The surface covered by this nanobody is a patch of β-strands and neighboring loops, where hydrophobic side chains lie among polar and charged ones. It belongs to a peptidase S24/S26A/S26B/S26C domain-containing protein from an unclassified Variovorax. All structures and binding outcomes here are computed predictions, not laboratory measurements.

Target sequence: MEGAMNYPISMFRVIDASMTSPDSEAQYSFPEGTVLLVDPNRSVDPGDFVIAKDVDTQQATFKRLAYDGGRWYLRPLNPNFKTVEIDDPKLRIIGRVTEYQCVGRL

Starting nanobody: QVQLQESGGGLVQPGGSLRLSCIASGRTGEIDLMGWFRQVPGKERTFVSGIDTDSDTTYYVNSVKGRFTISRDRAKNTVYLQMNSLKPEDTAVYYCAAVRNRRLKDYWGQGTQVTVSS

Structure prediction before any mutation:
């Protein structure tokens, strides 16, 4: 799986409320329907927004990456959702979110 | 699988217009997002515009808002990019993309060249 295939950027539509912050003062909130641009070839650091894939379900999920106490976590912005430790090989980061675009409907 | 075929590129003067088309074929019923990216040689492919295939909600990079319009003909499985008020910096290869959201699996066309020069 190879370098030339690593240049296409993908898109991801936010599908749940886990990244919708209930705090109106929050710097970031990504409501359902937000479209993300995802770069599978970009390195990731704590604080970055990432797409991870669950090996068992084959489903992608969007979370914020955190590192604490020698371990890696996927954190929702919505506190009603659970922070999950990245437990290789079951959960893998597959891309860094580099841009987003929200369209609100009233 | 899904195959994408772009058309409509060409050479145009600044201020001109072009309309790109992207026909999707194969197993198209699982596609959640379609859109356009562009690439200048030696640089990363960048987002131009996208459309949600369920809601028809549209998305644009700021540099093209007001000039480009993405639309879709569901019966023809075709996505269009109407490009107006073209500028030399819009010169690029334009790629159509389609995404299955749950699996983050994407498909790409071969690209169509757009050249804007005086």
């Amino acid at each position: 799986m190879e370098g030339a295939m690593n240049y296409p950027i993908s898109m991801f539509r936010v599908i749940d409320a886990s990244m919708t912050s209930p705090d109106s003062e929050a710097q970031y909130s990504f409501p359902e329907g937000t479209v993300l641009l995802v770069d599978p070839n970009r390195s990731v650091d704590p604080g970055d927004f990432v797409i991870a894939k669950d090996v068992d379900t084959q489903q992608a999920t969007f979370k914020r990456l955190a590192y604490d106490g020698g371990r890696w976590y996927l954190r929702p912005l919505n506190p009603n959702f659970k922070t999950v430790e990245i437990d290789d090989p079951k959960l893998r980061i597959i891309g860094r979110v580099t841009e987003y675009q929200c369209v609100g409907r009233l | 699988q899904v195959q994408l075929q772009e058309s409509g590129g060409g050479l145009v003067q600044p201020g001109g217009s072009l309309r790109l088309s992207c026909i999707a074929s194969g197993r198209t019923g699982e596609i959640d997002l379609m859109g356009w990216f562009r690439q200048v040689p030696g640089k990363e492919r960048t987002f131009v515009s996208g459309i949600d295939t369920d809601s028809d909600t549209t998305y644009y990079v700021n540099s093209v808002k007001g000039r480009f319009t993405i639309s879709r003909d569901r019966a023809k499985n075709t996505v269009y990019l109407q490009m107006n008020s073209l500028k030399p910096e819009d010169t690029a290869v334009y790629y159509c993309a389609a995404v299955r959201n749950r699996r983050l699996k994407d498909y790409w066309g071969q690209g169509t060249q757009v050249t804007v020069s005086s």

Numbering runs sequentially along each chain, not by an antibody scheme. The starting design is our first running best.

We begin with Arg103 to Tyr in the binder's CDR3, where arginine only grazes target Gln58. This substitution may render the binder more potent, by prediction, and it is carried forward. Tyrosine packs against target Gln58 and Gln59, and its backbone hydrogen-bonds to Lys53. The ring probably gives the glutamines a broad face to rest on.

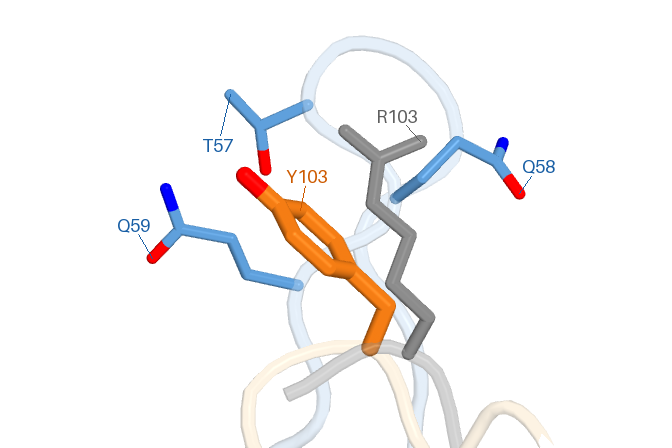
Arg103 to Tyr beside target Thr57, Gln58 and Gln59, with the old side chain gray, the new one orange and target residues blue. The close-ups each come from a single predicted structure, whose polar contacts are dashed; the text goes by what most predictions agree on, which may be fewer bonds.

The next candidate changes Asp32 to Gln in CDR1. Aspartate meets target Arg13 through a salt bridge, packing and a backbone hydrogen bond. Benchmarked against the running best, the variant ranks about equally for predicted binding, so aspartate stays. Glutamine hardly reaches Arg13, but binder Asp52 also pairs with that arginine and may cushion the loss.

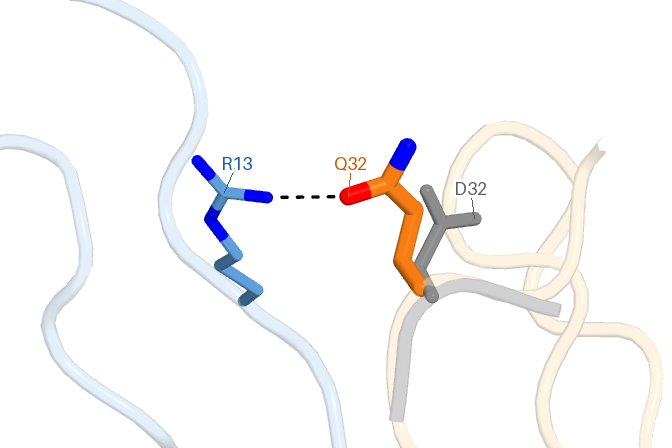
Asp32 to Gln beside target Arg13.

Tyr103 to Phe removes the hydroxyl from the ring lying against target Gln58 and Gln59. The modelled hold on the target is looser, and tyrosine stays. Phenylalanine keeps the Lys53 bond and Gln58 packing but loses Gln59, suggesting that the hydroxyl helps seat the ring.

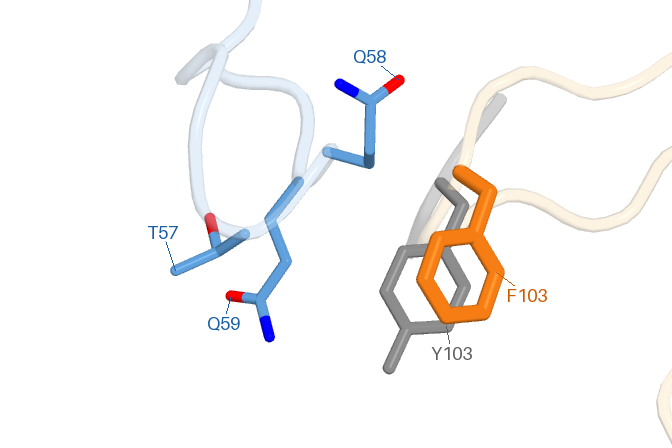
Tyr103 to Phe beside target Thr57, Gln58 and Gln59.

Val99 to Thr alters a CDR3 residue that packs against target Met11. Assuming the binder acquires it, the complex is expected to be about as stable as before, so valine remains. Threonine only brushes Met11, while binder Asp106 gains packing with target Ser10, perhaps in compensation.

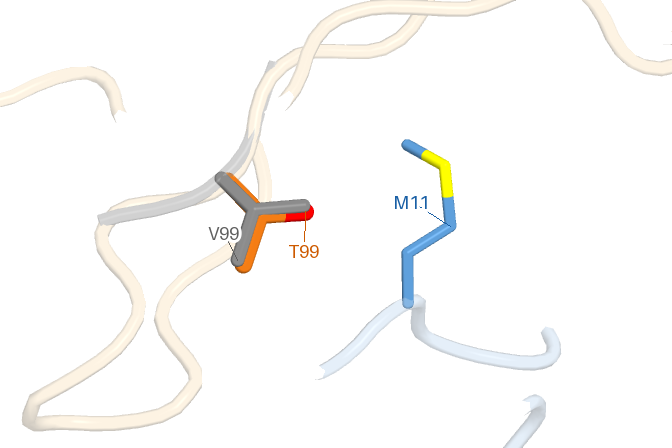
Val99 to Thr beside target Met11.

Now consider Asn101 to Ile in CDR3. Asparagine packs against target Phe12 and Arg13 and hydrogen-bonds to the Arg13 backbone. The substitution is predicted to leave the binder far less potent and is dropped. No reliable bound arrangement emerges, so we can only infer that the hydrogen bond, which isoleucine's side chain cannot make, matters.

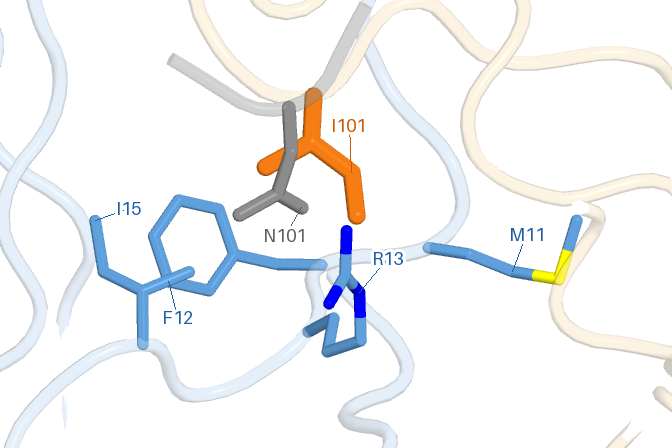
Asn101 to Ile beside target Met11, Phe12, Arg13 and Ile15.

Asp106 to Thr changes a CDR3 residue that hydrogen-bonds to target Ser10. The variant ranks higher for predicted binding and becomes the running best. Threonine makes the same bond, so the contacts do not explain the gain. A neutral partner may simply be easier to bury.

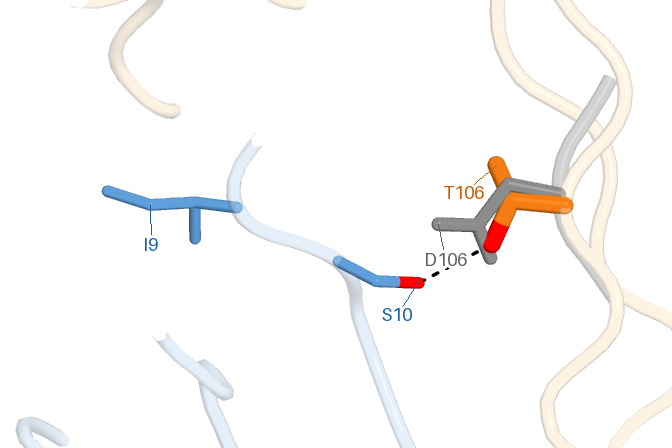
Asp106 to Thr beside target Ile9 and Ser10.

Tyr103 to Glu puts an acid in place of the ring against target Gln58 and Gln59. The computed hold is much looser, and the candidate is set aside. Glutamate makes no lasting contact, even with Lys53, and binder Trp108 loses target Pro8. This site seems to favor packing over a negative charge.

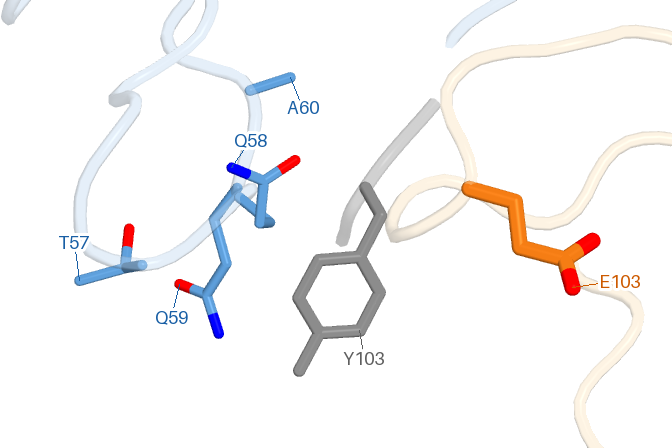
Tyr103 to Glu beside target Thr57, Gln58, Gln59 and Ala60.

Thr106 to Ala trims the side chain bonded to target Ser10. With it, the complex is predicted to be far less stable, so threonine stays. Alanine scarcely meets Ser10. Both aspartate and threonine offer a hydrogen bond here, which is probably what alanine lacks.

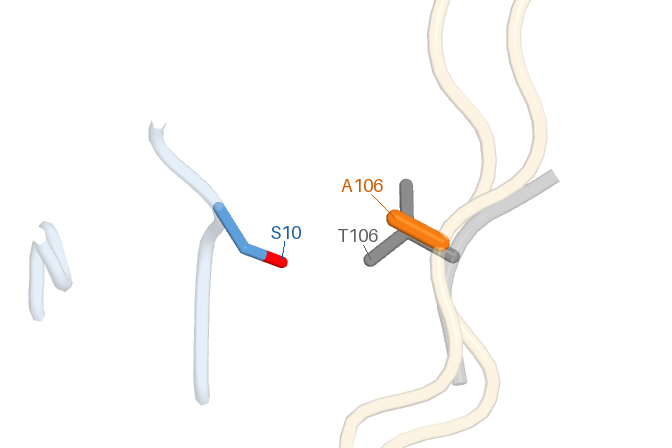
Thr106 to Ala beside target Ser10.

Leu104 to Phe enlarges a CDR3 residue nestled among target Phe12, Ile51 and Ile94. The prediction is a more potent binder, and the substitution is kept. Phenylalanine retains those partners and adds Ser10 and Val38, apparently filling a hydrophobic pocket more completely. Binder Thr106 also gains packing with Ser10, though Asp32 loses its backbone bond to target Arg13.

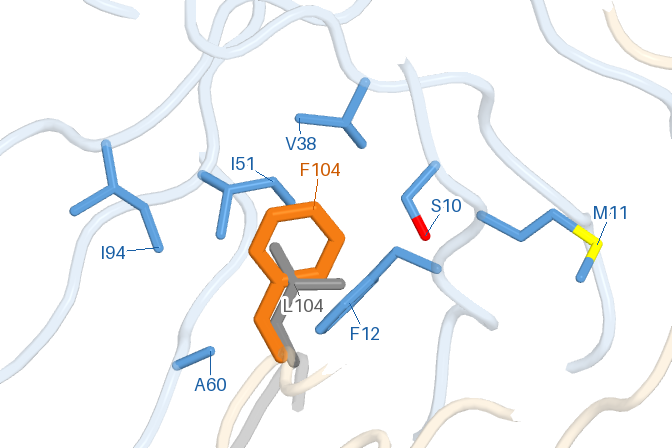
Leu104 to Phe among target Ser10, Phe12, Val38, Ile51 and Ile94.

Tyr103 to Arg restores the starting residue where the ring touches target Gln58 and Gln59. Against the running best, this variant ranks lower for predicted binding and is dropped. Arginine bonds through its backbone to Lys53, hydrogen-bonds to the target Thr57 backbone and packs against Gln58. Like every alternative to tyrosine tried here, it misses Gln59, which may be the distinguishing contact.

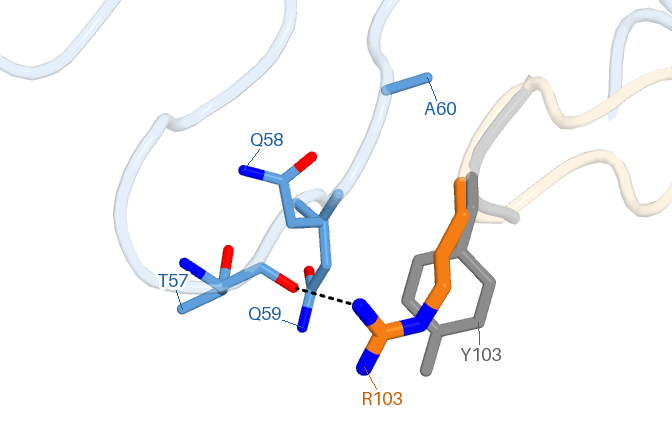
Tyr103 to Arg beside target Thr57, Gln58, Gln59 and Ala60.

Asn101 to Arg replaces the amide that sits against target Phe12 and bonds to the Arg13 backbone. The modelled hold is looser, so asparagine remains. The new arginine loses those contacts and brings positive charge near Arg13, while binder Tyr103 loses its bond to target Lys53. Repulsion probably adds to the cost of the missing hydrogen bond.

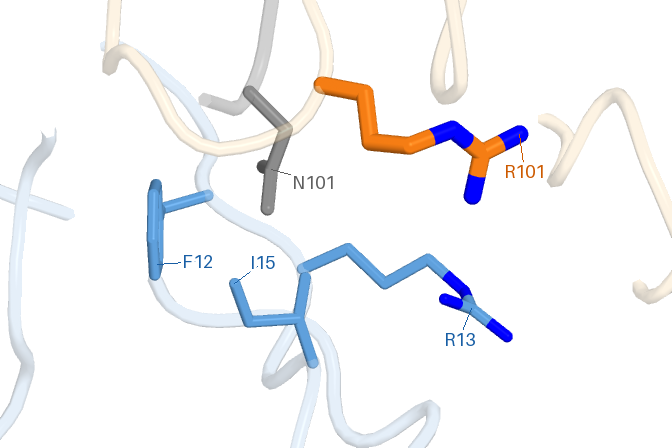
Asn101 to Arg beside target Phe12, Arg13 and Ile15.

One candidate combines Thr57 to Asp in CDR2 with Arg102 to Glu in CDR3. The threonine packs against target Val103, while the arginine packs against Gln59 and shares a backbone hydrogen bond with Ala60. The complex is expected to be more stable, and both are carried forward. Asp57 keeps Val103 and adds a salt bridge to target Arg105. Glu102 keeps the Ala60 bond and hydrogen-bonds to Gln59. Either new polar contact could help, and we cannot divide the credit.

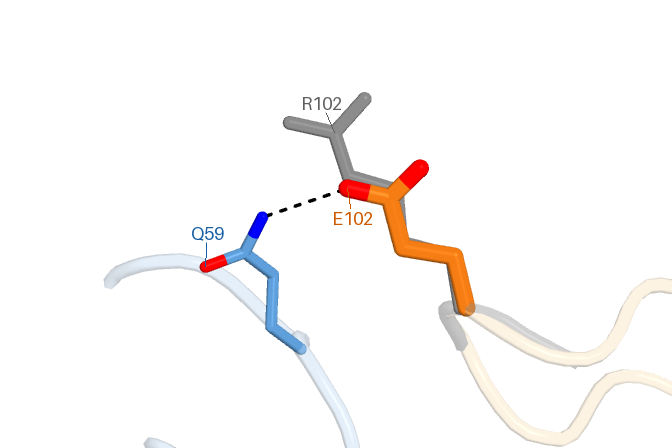
Arg102 to Glu beside target Gln59.

Another pairs Ser55 to Leu in CDR2 with Asn101 to Pro. Serine grazes target Arg105, and asparagine holds Phe12 and Arg13. Together they are predicted to make the binder far less potent, and neither is kept. Leucine packs against Arg105, but proline only skims Phe12, Ile15 and Ala60. Binder Phe47 and Asp52 also lose packing with target Met11 and Arg13, respectively. Earlier results at position 101 make proline the likelier cause, though this candidate does not isolate it.

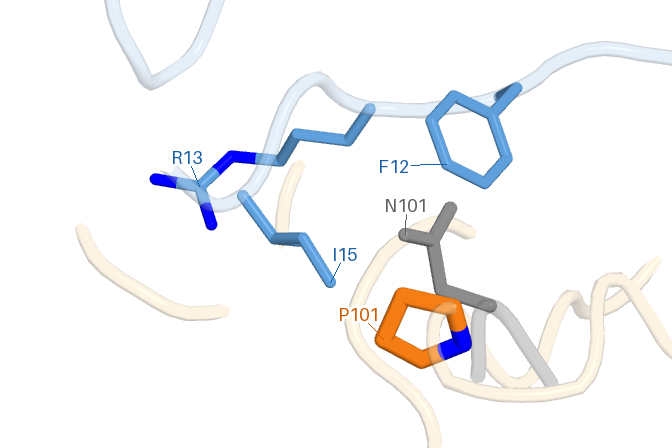
Asn101 to Pro beside target Phe12, Arg13 and Ile15.

Gly50 to Tyr adds a ring in CDR2 where glycine lies just within reach of target Met11. The variant ranks lower in computed binding, and glycine stays. Tyrosine packs against Met11 and Val35, but binder Tyr59 loses target Gly33, Val35 and Val103. The new ring seems to crowd out an established one.

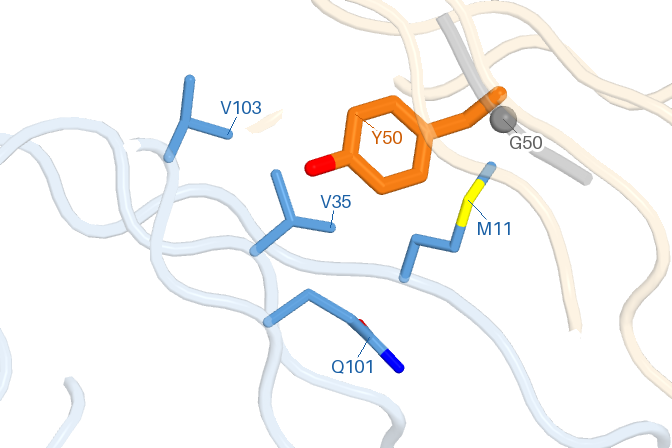
Gly50 to Tyr beside target Met11, Val35, Gln101 and Val103.

Tyr59 to Asn shortens a CDR2 residue that hydrogen-bonds to the target Gly33 backbone and packs against Val35, Gln101 and Val103. The predicted hold is much looser, so tyrosine is retained. Asparagine keeps only Gln101, presumably being too short to cover the valines and reach Gly33.

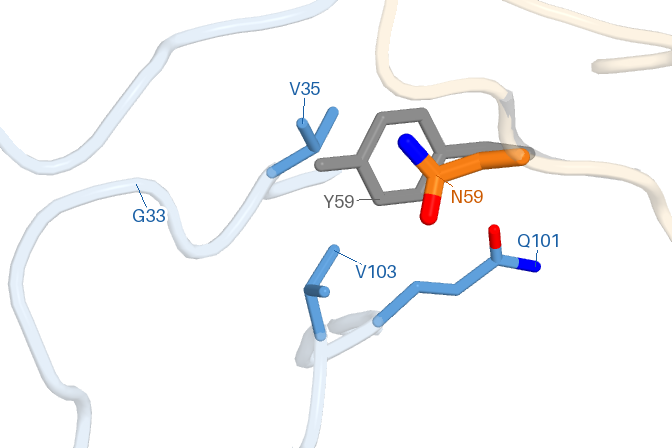
Tyr59 to Asn beside target Gly33, Val35, Gln101 and Val103.

Gly35 to Gln adds a side chain in CDR1 where glycine has only glancing contact with target Met11. The modelled complex is far less stable, and glycine remains. Glutamine hydrogen-bonds to Ser10 and packs against it and Met11. However, binder Phe37 loses both those residues and Leu33 loses target Arg13, suggesting that the added bulk wedges the surfaces apart.

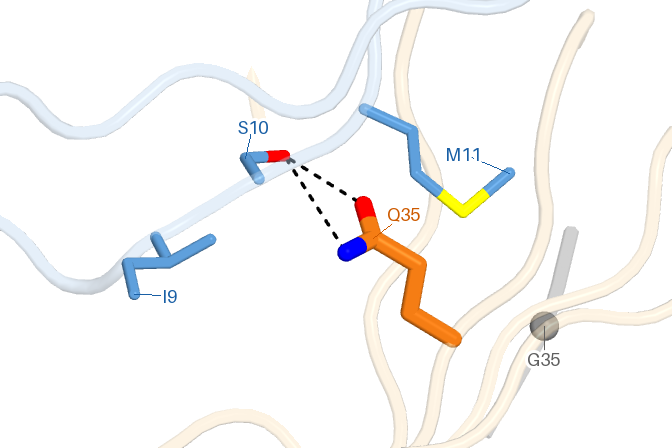
Gly35 to Gln beside target Ile9, Ser10 and Met11.

Ser55 to Gly removes the CDR2 side chain that lightly touches target Arg105. By prediction the binder becomes less potent, so serine stays. Glycine makes no persistent contact, and binder Asp32 loses its packing and salt bridge with target Arg13. Losing that bridge cost little earlier, so the contacts leave this result largely unexplained. A more flexible loop is one possibility.

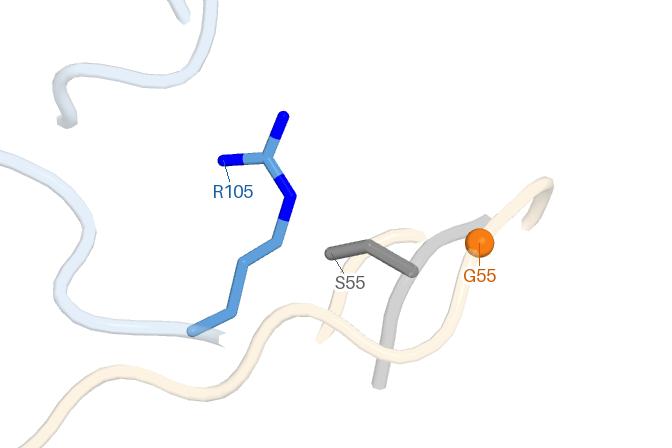
Ser55 to Gly beside target Arg105.

The overall best carries Thr57 to Asp, Arg102 to Glu, Arg103 to Tyr, Leu104 to Phe and Asp106 to Thr. It ranks far above the starting design for predicted binding, and its interface is modelled with confidence.

Final nanobody: QVQLQESGGGLVQPGGSLRLSCIASGRTGEIDLMGWFRQVPGKERTFVSGIDTDSDDTYYVNSVKGRFTISRDRAKNTVYLQMNSLKPEDTAVYYCAAVRNEYFKTYWGQGTQVTVSS

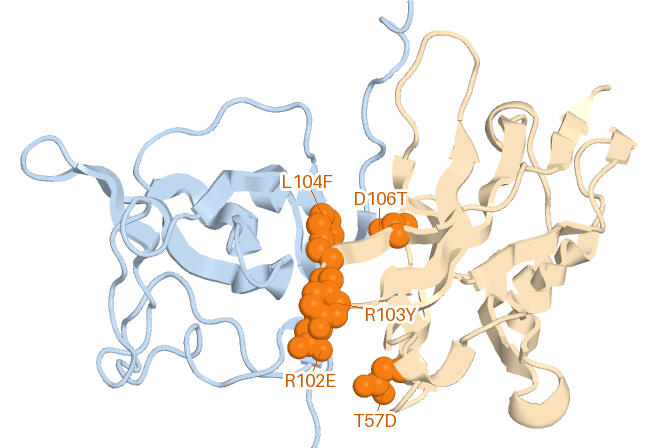
The final complex, with the target pale blue, the binder pale orange and side chains that differ from the start as orange spheres.

What, then, does this target want? The predictions favor a binder that closely covers the target stretch from Pro8 to Arg13, with Leu33, Phe37 and Phe47 against Met11. They favor phenylalanine at binder position 104 for the hydrophobic pocket, tyrosine at 103 against target Gln58 and Gln59, and tyrosine at 59 across target Val35, Gln101 and Val103. Small hydrogen-bonding side chains suit two other sites: asparagine at 101 for the target Arg13 backbone, and threonine at 106 for target Ser10. Acids at binder positions 57 and 102 are favored as a pair, while 32 and 99 tolerate the modest changes tried.

The predictions argue against bulk at binder glycines 35 and 50, where new contacts displace existing ones. They also disfavor replacing Asn101, shrinking Tyr59, placing charge at 103, removing the hydrogen-bonding group at 106 and putting glycine at 55.